Designing a minibinder against a DUF1273 domain-containing protein

A tyrosine on a β-strand marks this site, offering both backbone hydrogen bonds and an aromatic side chain. It belongs to the target, a DUF1273 domain-containing protein from a Clostridiales bacterium.

Target sequence: MNLCNITPPEQTCCFTGHRRIQPSQVEELNKRLSSIIDTLYKEGVRHFRCGGALGFDSLAALAVIRSKREHSDIRLILILPCIDQTHGWSRADERIYERIRESADEVVYTATEYSRQNMLLRDRALVDGCGICVAYMNSASGGTGYTVRYAVRSGLRVLNLGKSAIPIFTTA

Starting binder, 75 residues: QQFHLVIRPGGKPPRFDNEKGEDPFLKVLKKVLPDEEAYEELKRLLEEKDDKGLNKFFIKNIKTIEKRMKERRSQ

Predicted structure:
């Protein structure tokens, strides 16, 4: 990661989660996101990284943006897998993404074009240098599972807002 | 707002001498910037290491860049 002025890992949190969120779960998840961000802020966390995808990524970014209104020293960092990530998204989803991008303090593109490999590289870039990972994981498979396993192997404190019974291997 | 164009997460960082030739990001951006004047401006800003100028450049152009990248993917 070629970010200037590396922030201590204990002050940096990443978010990872599924791209589909049942509409009935959104309000509760927003409350939990606001609560966990406030708790982390009180512990000294200031930098929050989001991947820019639909679903949990968007909810997390919007929750961070709301928290910035109360805490001007919160920073939102977008770690994006490619420049054309919103290809094929609805106009409504694209507008939400654009608002999030315009609100971010830093925007990082880890590649130019979409590919499965570039998504995995983004997932590692999202985690590298963080001390905390807030996840919304209901299944250990897929991209969210990959990112959480990488976070665990990297020694991050992982806080899962999804199913708590999912095994997480800790190496620290 | 700050922009970072290329990151290699994990492992060894890219060697700079392997990037002396054509930067893959610049090669793609040449095709999607508004015009050749914008591309030459980007090159000058990078060469001068003008961080404030680079941020202004991307704030001005990022919406067009993303739009044209998506258009290329549809072709």
């Amino acid at each position: 990661m070629n970010l200037c002025n590396i922030t201590p890992p204990e002050q940096t949190c990443c978010f990872t989660g599924h791209r589909r969120i049942q509409p009935s779960q959104v309000e509760e998840l927003n409350k939990r996101l606001s609560s966990i961000i406030d708790t982390l802020y009180k512990e000294g966390v200031r930098h929050f990284r989001c991947g820019g995808a639909l679903g949990f990524d968007s909810l997390a970014a919007l929750a961070v943006i709301r928290s910035k209104r109360e805490h001007s020293d919160i920073r939102l960092i977008l770690i994006l897998p490619c420049i054309d990530q919103t290809h094929g998204w609805s106009r409504a989803d694209e507008r939400i993404y654009e608002r999030i991008r315009e609100s971010a303090d830093e925007v990082v593109y880890t590649a130019t074009e979409y590919s499965r490999q570039n998504m995995l590289l983004r997932d590692r870039a999202l985690v590298d240098g963080c001390g905390i990972c807030v996840a919304y994981m209901n299944s250990a498979s897929g991209g969210t599972g990959y990112t959480v396993r990488y976070a665990v192997r990297s020694g991050l404190r992982v806080l899962n807002l999804g199913k708590s019974a999912i095994p997480i291997f800790t190496t620290a | 707002q700050q922009f970072h164009l290329v990151i290699r997460p994990g492992g060894k960082p890219p060697r700079f001498d392997n990037e002396k030739g054509e930067d893959p990001f610049l090669k793609v951006l040449k095709k999607v910037l508004p015009d050749e004047e914008a591309y030459e401006e980007l090159k000058r800003l990078l060469e001068e290491k003008d961080d404030k100028g680079l941020n202004k450049f991307f704030i001005k152009n990022i919406k067009t860049i993303e739009k044209r990248m998506k258009e290329r993917r549809s072709q």

That tyrosine is target Y109. The binder's N-terminal segment runs along its strand, binder helix 1 lies near target T112, and binder helix 3 crosses target I83 and the polar residues around it. All structures and all gains or losses in binding are computed predictions, and none has been checked by measurement. Each trial is compared with the current lead, initially the starting binder, and every substitution is in the binder.

1. Q: What does R73→Y do? In helix 3, the arginine forms a salt bridge with target D84, hydrogen-bonds to its backbone and rests against target H87 and Y114. A: Predicted binding is far weaker, and the starting binder remains the current lead. The variant cannot be placed reliably on the target, so its contacts are unknown. A neutral ring probably cannot replace the arginine's charged tip beside the aspartate.

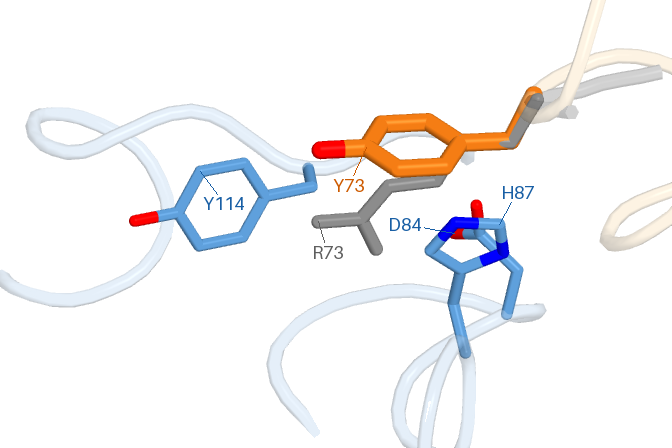
R73→Y, with the old side chain in gray, the new one in orange, and target D84, H87 and Y114 in blue. Each close-up shows one of several predicted models, with close polar atoms joined by dashes; the text goes by what most predictions agree on, which may be fewer bonds.

2. Q: How does F3→L + I62→M + I65→F fare? Loop residue F3 touches target V107, while I62 and I65 in helix 3 meet target Y109 and I83 respectively. A: The set is predicted to be very harmful and is dropped. Binder L3 and M62 contact target Y109, but F65 only grazes target I83. Binder F25 also loses I83, and binder E66 loses target Y97. Hydrophobic shape may matter here, although no single substitution can be blamed.

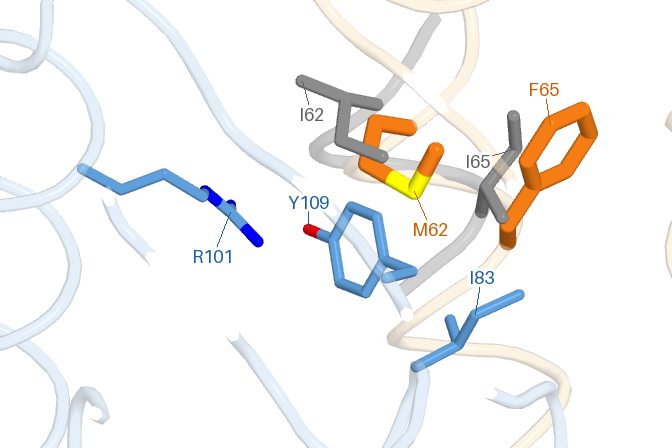
I62→M + I65→F, with target I83, R101 and Y109.

3. Q: What follows from P14→A, at a loop proline with no steady target contact? A: The variant is predicted to bind better and becomes the current lead. The alanine makes no lasting contact either. However, binder I7 gains packing against target V107 and Y109 and binder P9 reaches target A104, while binder H4 loses target V108. Removing proline's backbone constraint may let the preceding segment settle along the target strand.

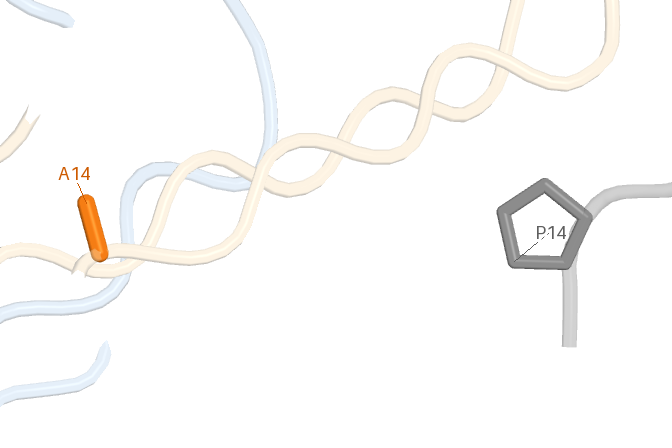
P14→A, with the old binder laid onto the new pose and no target residue near enough to draw.

4. Q: What about R73→H? The arginine still holds target D84 by charge and through its backbone, and lies against target H87 and Y114. A: This is predicted to bind far worse, so arginine stays. Histidine hydrogen-bonds to target D84 and touches H87, but the salt bridge and the Y114 contact disappear. Together with the tyrosine result, this suggests a need for both reach and positive charge.

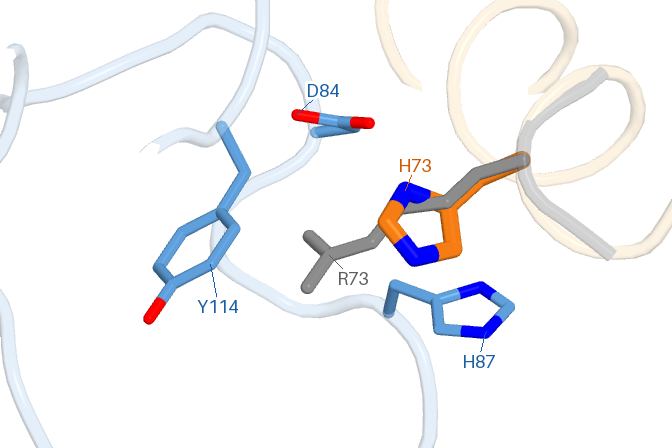
R73→H, with target D84, H87 and Y114.

5. Q: What is the effect of V6→K + I7→W + P13→T? On the binder's strand, V6 meets target E106 and V108, while I7 pairs with the backbone of target V107 and touches V107 and Y109. Loop residue P13 has no steady partner. A: Predicted binding is much weaker, and the current lead stands. The pose shifts, K6 and W7 merely skim the target, and T13 meets target M1. Binder L5 loses its backbone pairing with target Y109, and binder R8 its salt bridge to target E106. The larger side chains plausibly disturb strand alignment, though their effects are not separated from that of T13.

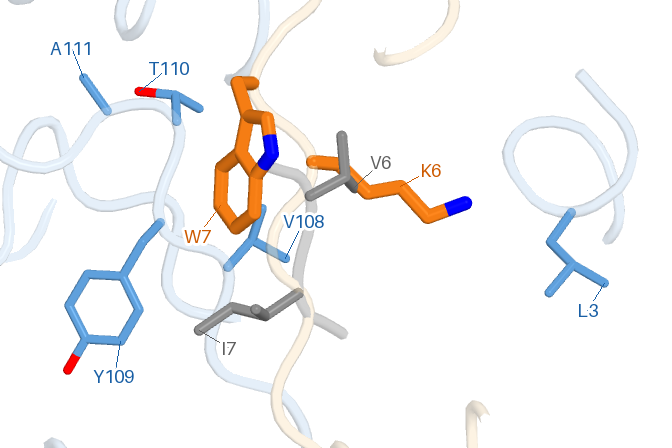
V6→K + I7→W, with the old binder laid onto the new pose and target L3, V108, Y109, T110 and A111 drawn.

6. Q: What happens with E22→I + L29→M + E47→K? The first two sit in helix 1 and the third in helix 2, all without steady target contacts. A: The combination is predicted to be helpful and is carried forward. Of the new residues, only M29 reaches the target, brushing I83 and T112. Binder V28 gains target T112 and E113 and binder M69 gains T112, although binder E66 loses target Y97 and binder I7 its packing against target V107. Closer seating around T112 may explain the gain, but the credit belongs to the whole set.

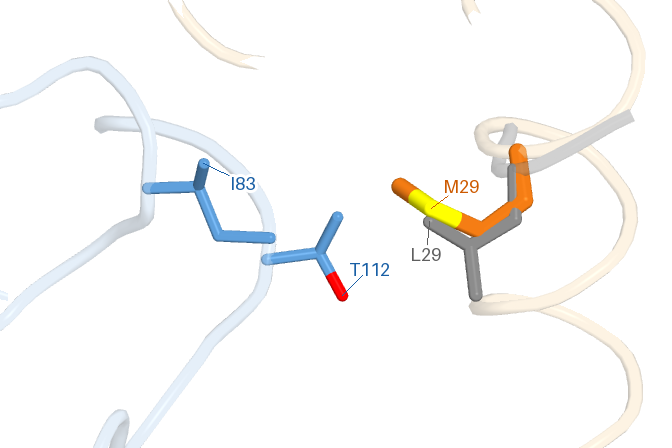
L29→M, with target I83 and T112.

7. Q: How does K63→M turn out, given that this helix 3 lysine forms a salt bridge with target E102? A: It is predicted to bind worse, and lysine is retained. Methionine makes only glancing contact with target E98 and R101. It has a similar length but no charge, so the lost salt bridge is the likely cost.

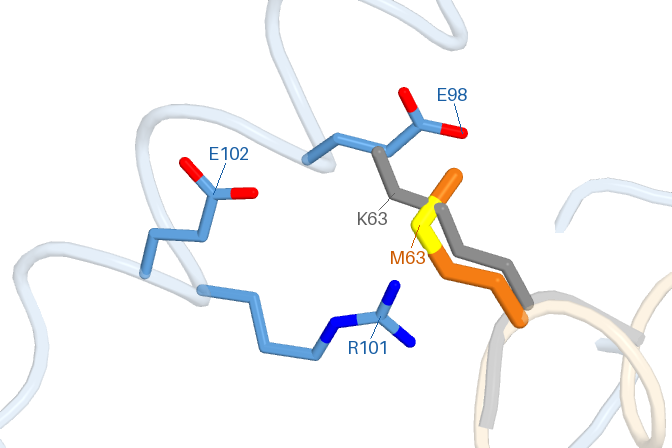
K63→M, with target E98, R101 and E102.

8. Q: What does F25→D do to a design whose helix 1 phenylalanine leans on target T112? A: Predicted binding is far weaker, and the substitution is discarded. Aspartate finds no steady partner, and binder V28 also loses target T112. Binder R72 gains a salt bridge to target E113, but binder K12 approaches the like-charged target R75. A small charged group probably cannot support the packing that the ring provides.

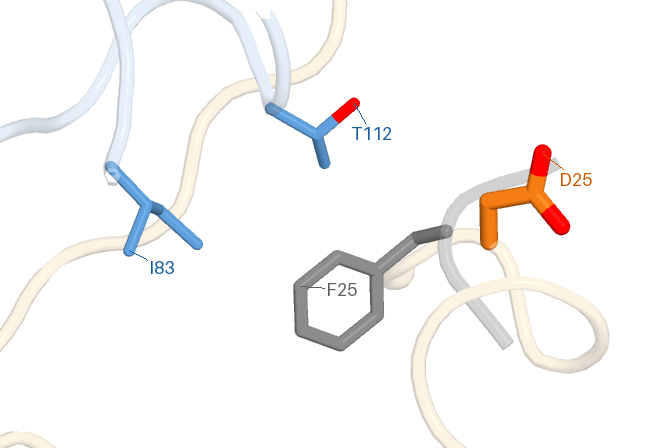
F25→D, with target I83 and T112.

9. Q: And F25→H, which puts a different ring in place of the one touching target T112? A: This too is predicted to be very harmful, so phenylalanine stays. Histidine hardly reaches T112, binder V28 loses target E113, and binder P9 loses target A104 and V107. Both replacements are smaller and more polar than phenylalanine, suggesting that hydrophobic bulk is what counts.

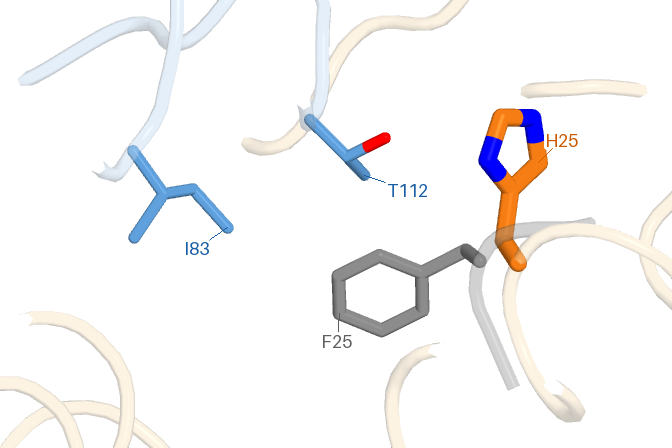
F25→H, with target I83 and T112.

10. Q: What comes of F3→L + I7→V + I62→Y? Binder F3 now touches target Y109 and A111, I7 pairs with target V107 and touches Y109, and I62 lies against target R101 and Y109. A: The variant is predicted to bind much worse and is set aside. Binder L3 only brushes target residues 109 to 112. Binder V7 keeps the backbone pairing and Y62 keeps target R101, but both lose Y109. Thinner packing around that tyrosine is a plausible shared cause.

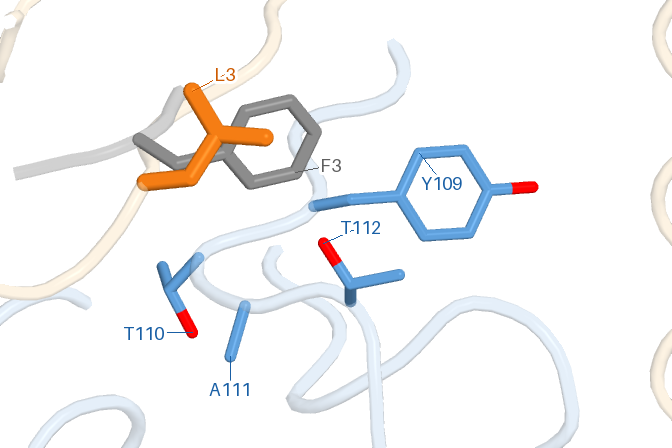
F3→L, with target Y109, T110, A111 and T112.

11. Q: How does P9→I + E66→K + S74→I fare? Loop residue P9 nestles against target E102, A104 and V107. In helix 3, E66 touches target I83 and forms a salt bridge with target R101, close to the like-charged E98, while S74 grazes target H87. A: Predicted binding is far weaker, leaving the current lead in place. No dependable pose emerges. Charge reversal beside target R101 is a reasonable suspect, but the other substitutions may contribute.

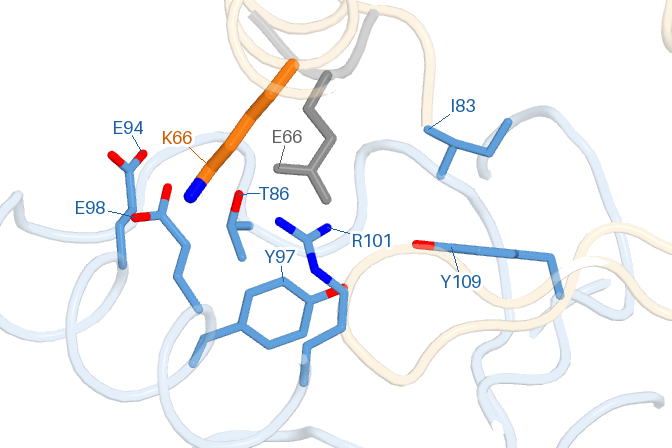
E66→K, with the variant laid onto the earlier pose and target I83, T86, E94, Y97, E98, R101 and Y109 drawn.

12. Q: What results from D17→T + V28→A + K70→Y? Loop residue D17 brushes target N2, and V28 in helix 1 meets target T112 and E113. In helix 3, K70 lies against target D84 and H87, hydrogen-bonds to T86 and forms a salt bridge with E94. A: The set is predicted to be very harmful and is not kept. Its placement is too uncertain to assign contacts. Losing the lysine's polar network, the valine's packing or both could account for the result.

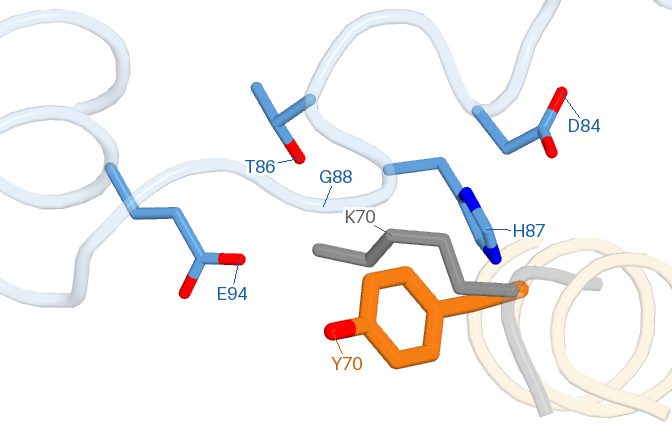
K70→Y, with target D84, T86, H87, G88 and E94.

13. Q: What does R8→H change? Just past the binder's strand, the arginine lies against target E106 and forms a salt bridge with it. A: Predicted binding is stronger, and this variant becomes the current lead. Histidine stays against E106 and hydrogen-bonds to it, while binder I7 regains packing with target V107. A compact polar side chain may let the strands fit more closely, outweighing the lost charge pair.

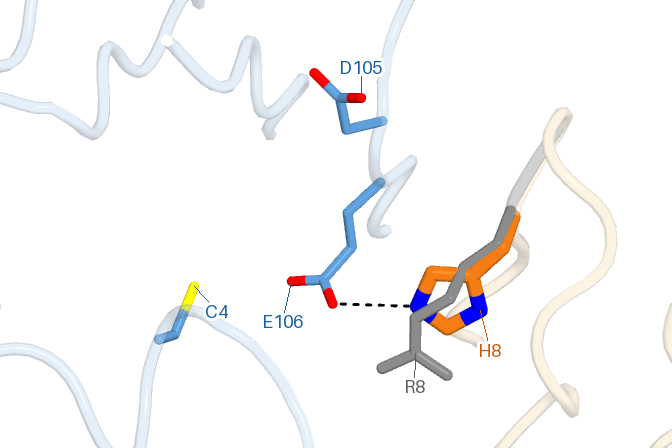
R8→H, with target C4, D105 and E106.

14. Q: What is the effect of M29→G, where the helix 1 methionine lightly touches target I83 and T112? A: It is predicted to be harmful, so methionine remains. Glycine has no steady contact, binder F25 and V28 both lose target T112, and binder H4 trades target V108 for Y109, A111 and T112. Glycine may loosen the helix or deprive its neighbours of support.

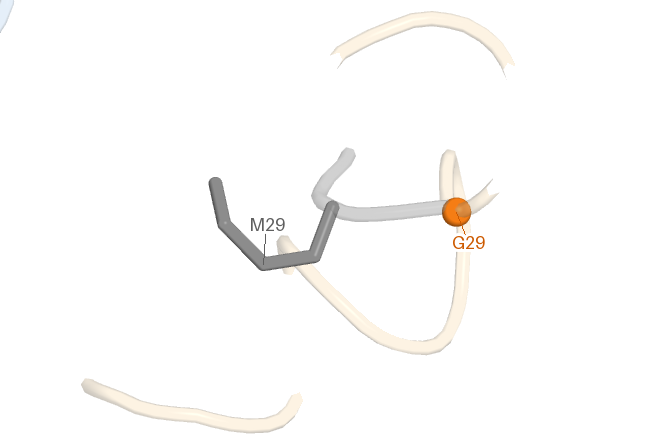
M29→G, with the old binder laid onto the new pose and no target residue near enough to draw.

15. Q: What happens with D17→S, at the loop aspartate that skims target N2? A: The substitution is predicted to be harmless, with about the same result, and the current lead keeps aspartate. Serine makes no lasting target contact, which suggests that the marginal touch contributes little.

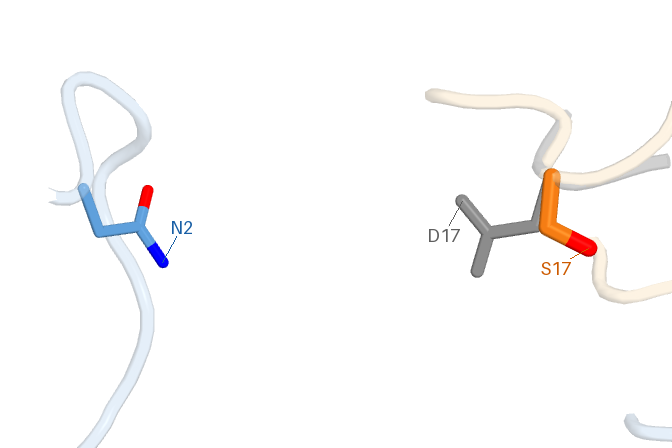
D17→S, with target N2.

16. Q: How does E66→D turn out? The glutamate touches target I83, again hydrogen-bonds to target Y97, and forms a salt bridge with target R101 near E98. A: Predicted binding is essentially unchanged, and glutamate stays. Aspartate preserves the I83 contact and the salt bridge, while losing both the Y97 hydrogen bond and the closeness to E98. Those changes may offset each other, or the retained charge may simply matter most.

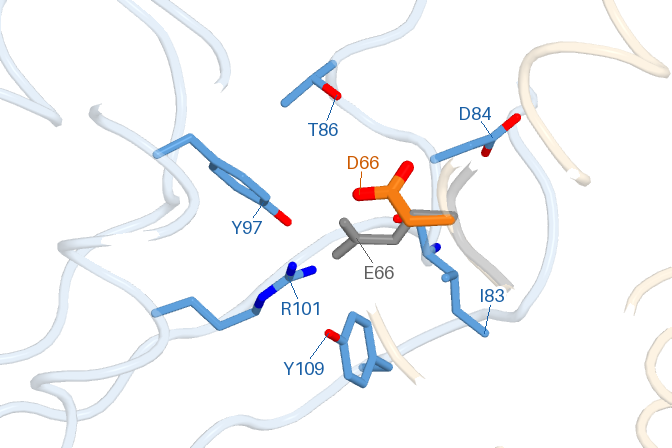
E66→D, with target I83, D84, T86, Y97, R101 and Y109.

The best design overall comes from trial 13 and carries P14→A + E22→I + L29→M + E47→K + R8→H. It is predicted to bind far better than the starting binder, and its interface is modelled with confidence.

Final sequence: QQFHLVIHPGGKPARFDNEKGIDPFLKVMKKVLPDEEAYEELKRLLKEKDDKGLNKFFIKNIKTIEKRMKERRSQ

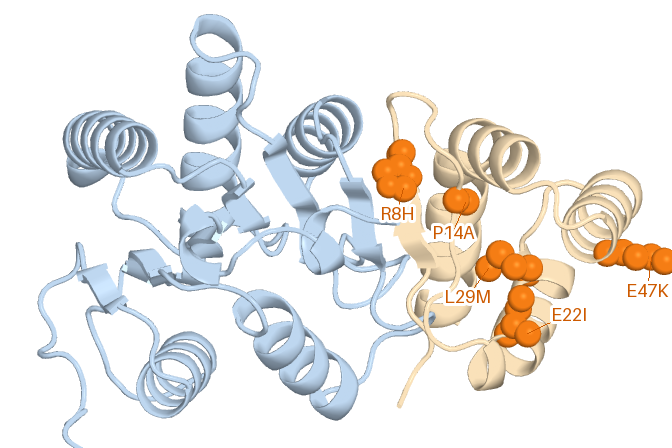
The whole final complex, with the target pale blue, the binder pale orange and side chains that differ from the start as orange spheres.

What does this target want from a binder? The predictions favor a short strand in which binder L5 and I7 pair with the backbone of target Y109 and V107. They favor keeping hydrophobic binder V6 against target V108, and binder I7 and I62 around target Y109, although that evidence comes from combined substitutions. Nearby, histidine is preferred to arginine at binder position 8, and alanine to proline at 14.

Along helix 3, the predictions favor complementary charges: binder R73 with target D84, binder K63 with target E102, and either acidic residue at binder position 66 with target R101. Binder K70 pairs with target E94, and binder I65 and M69 cover target I83, though none of these is tested alone. In helix 1, hydrophobic bulk is favored near target T112, most clearly at binder F25, with V28 and M29 alongside.

The predictions argue against tyrosine or histidine at binder position 73, smaller polar residues at 25, loss of charge at 63 and glycine at 29. Less directly, they also caution against enlarging the strand's side chains or reversing the charge at 66.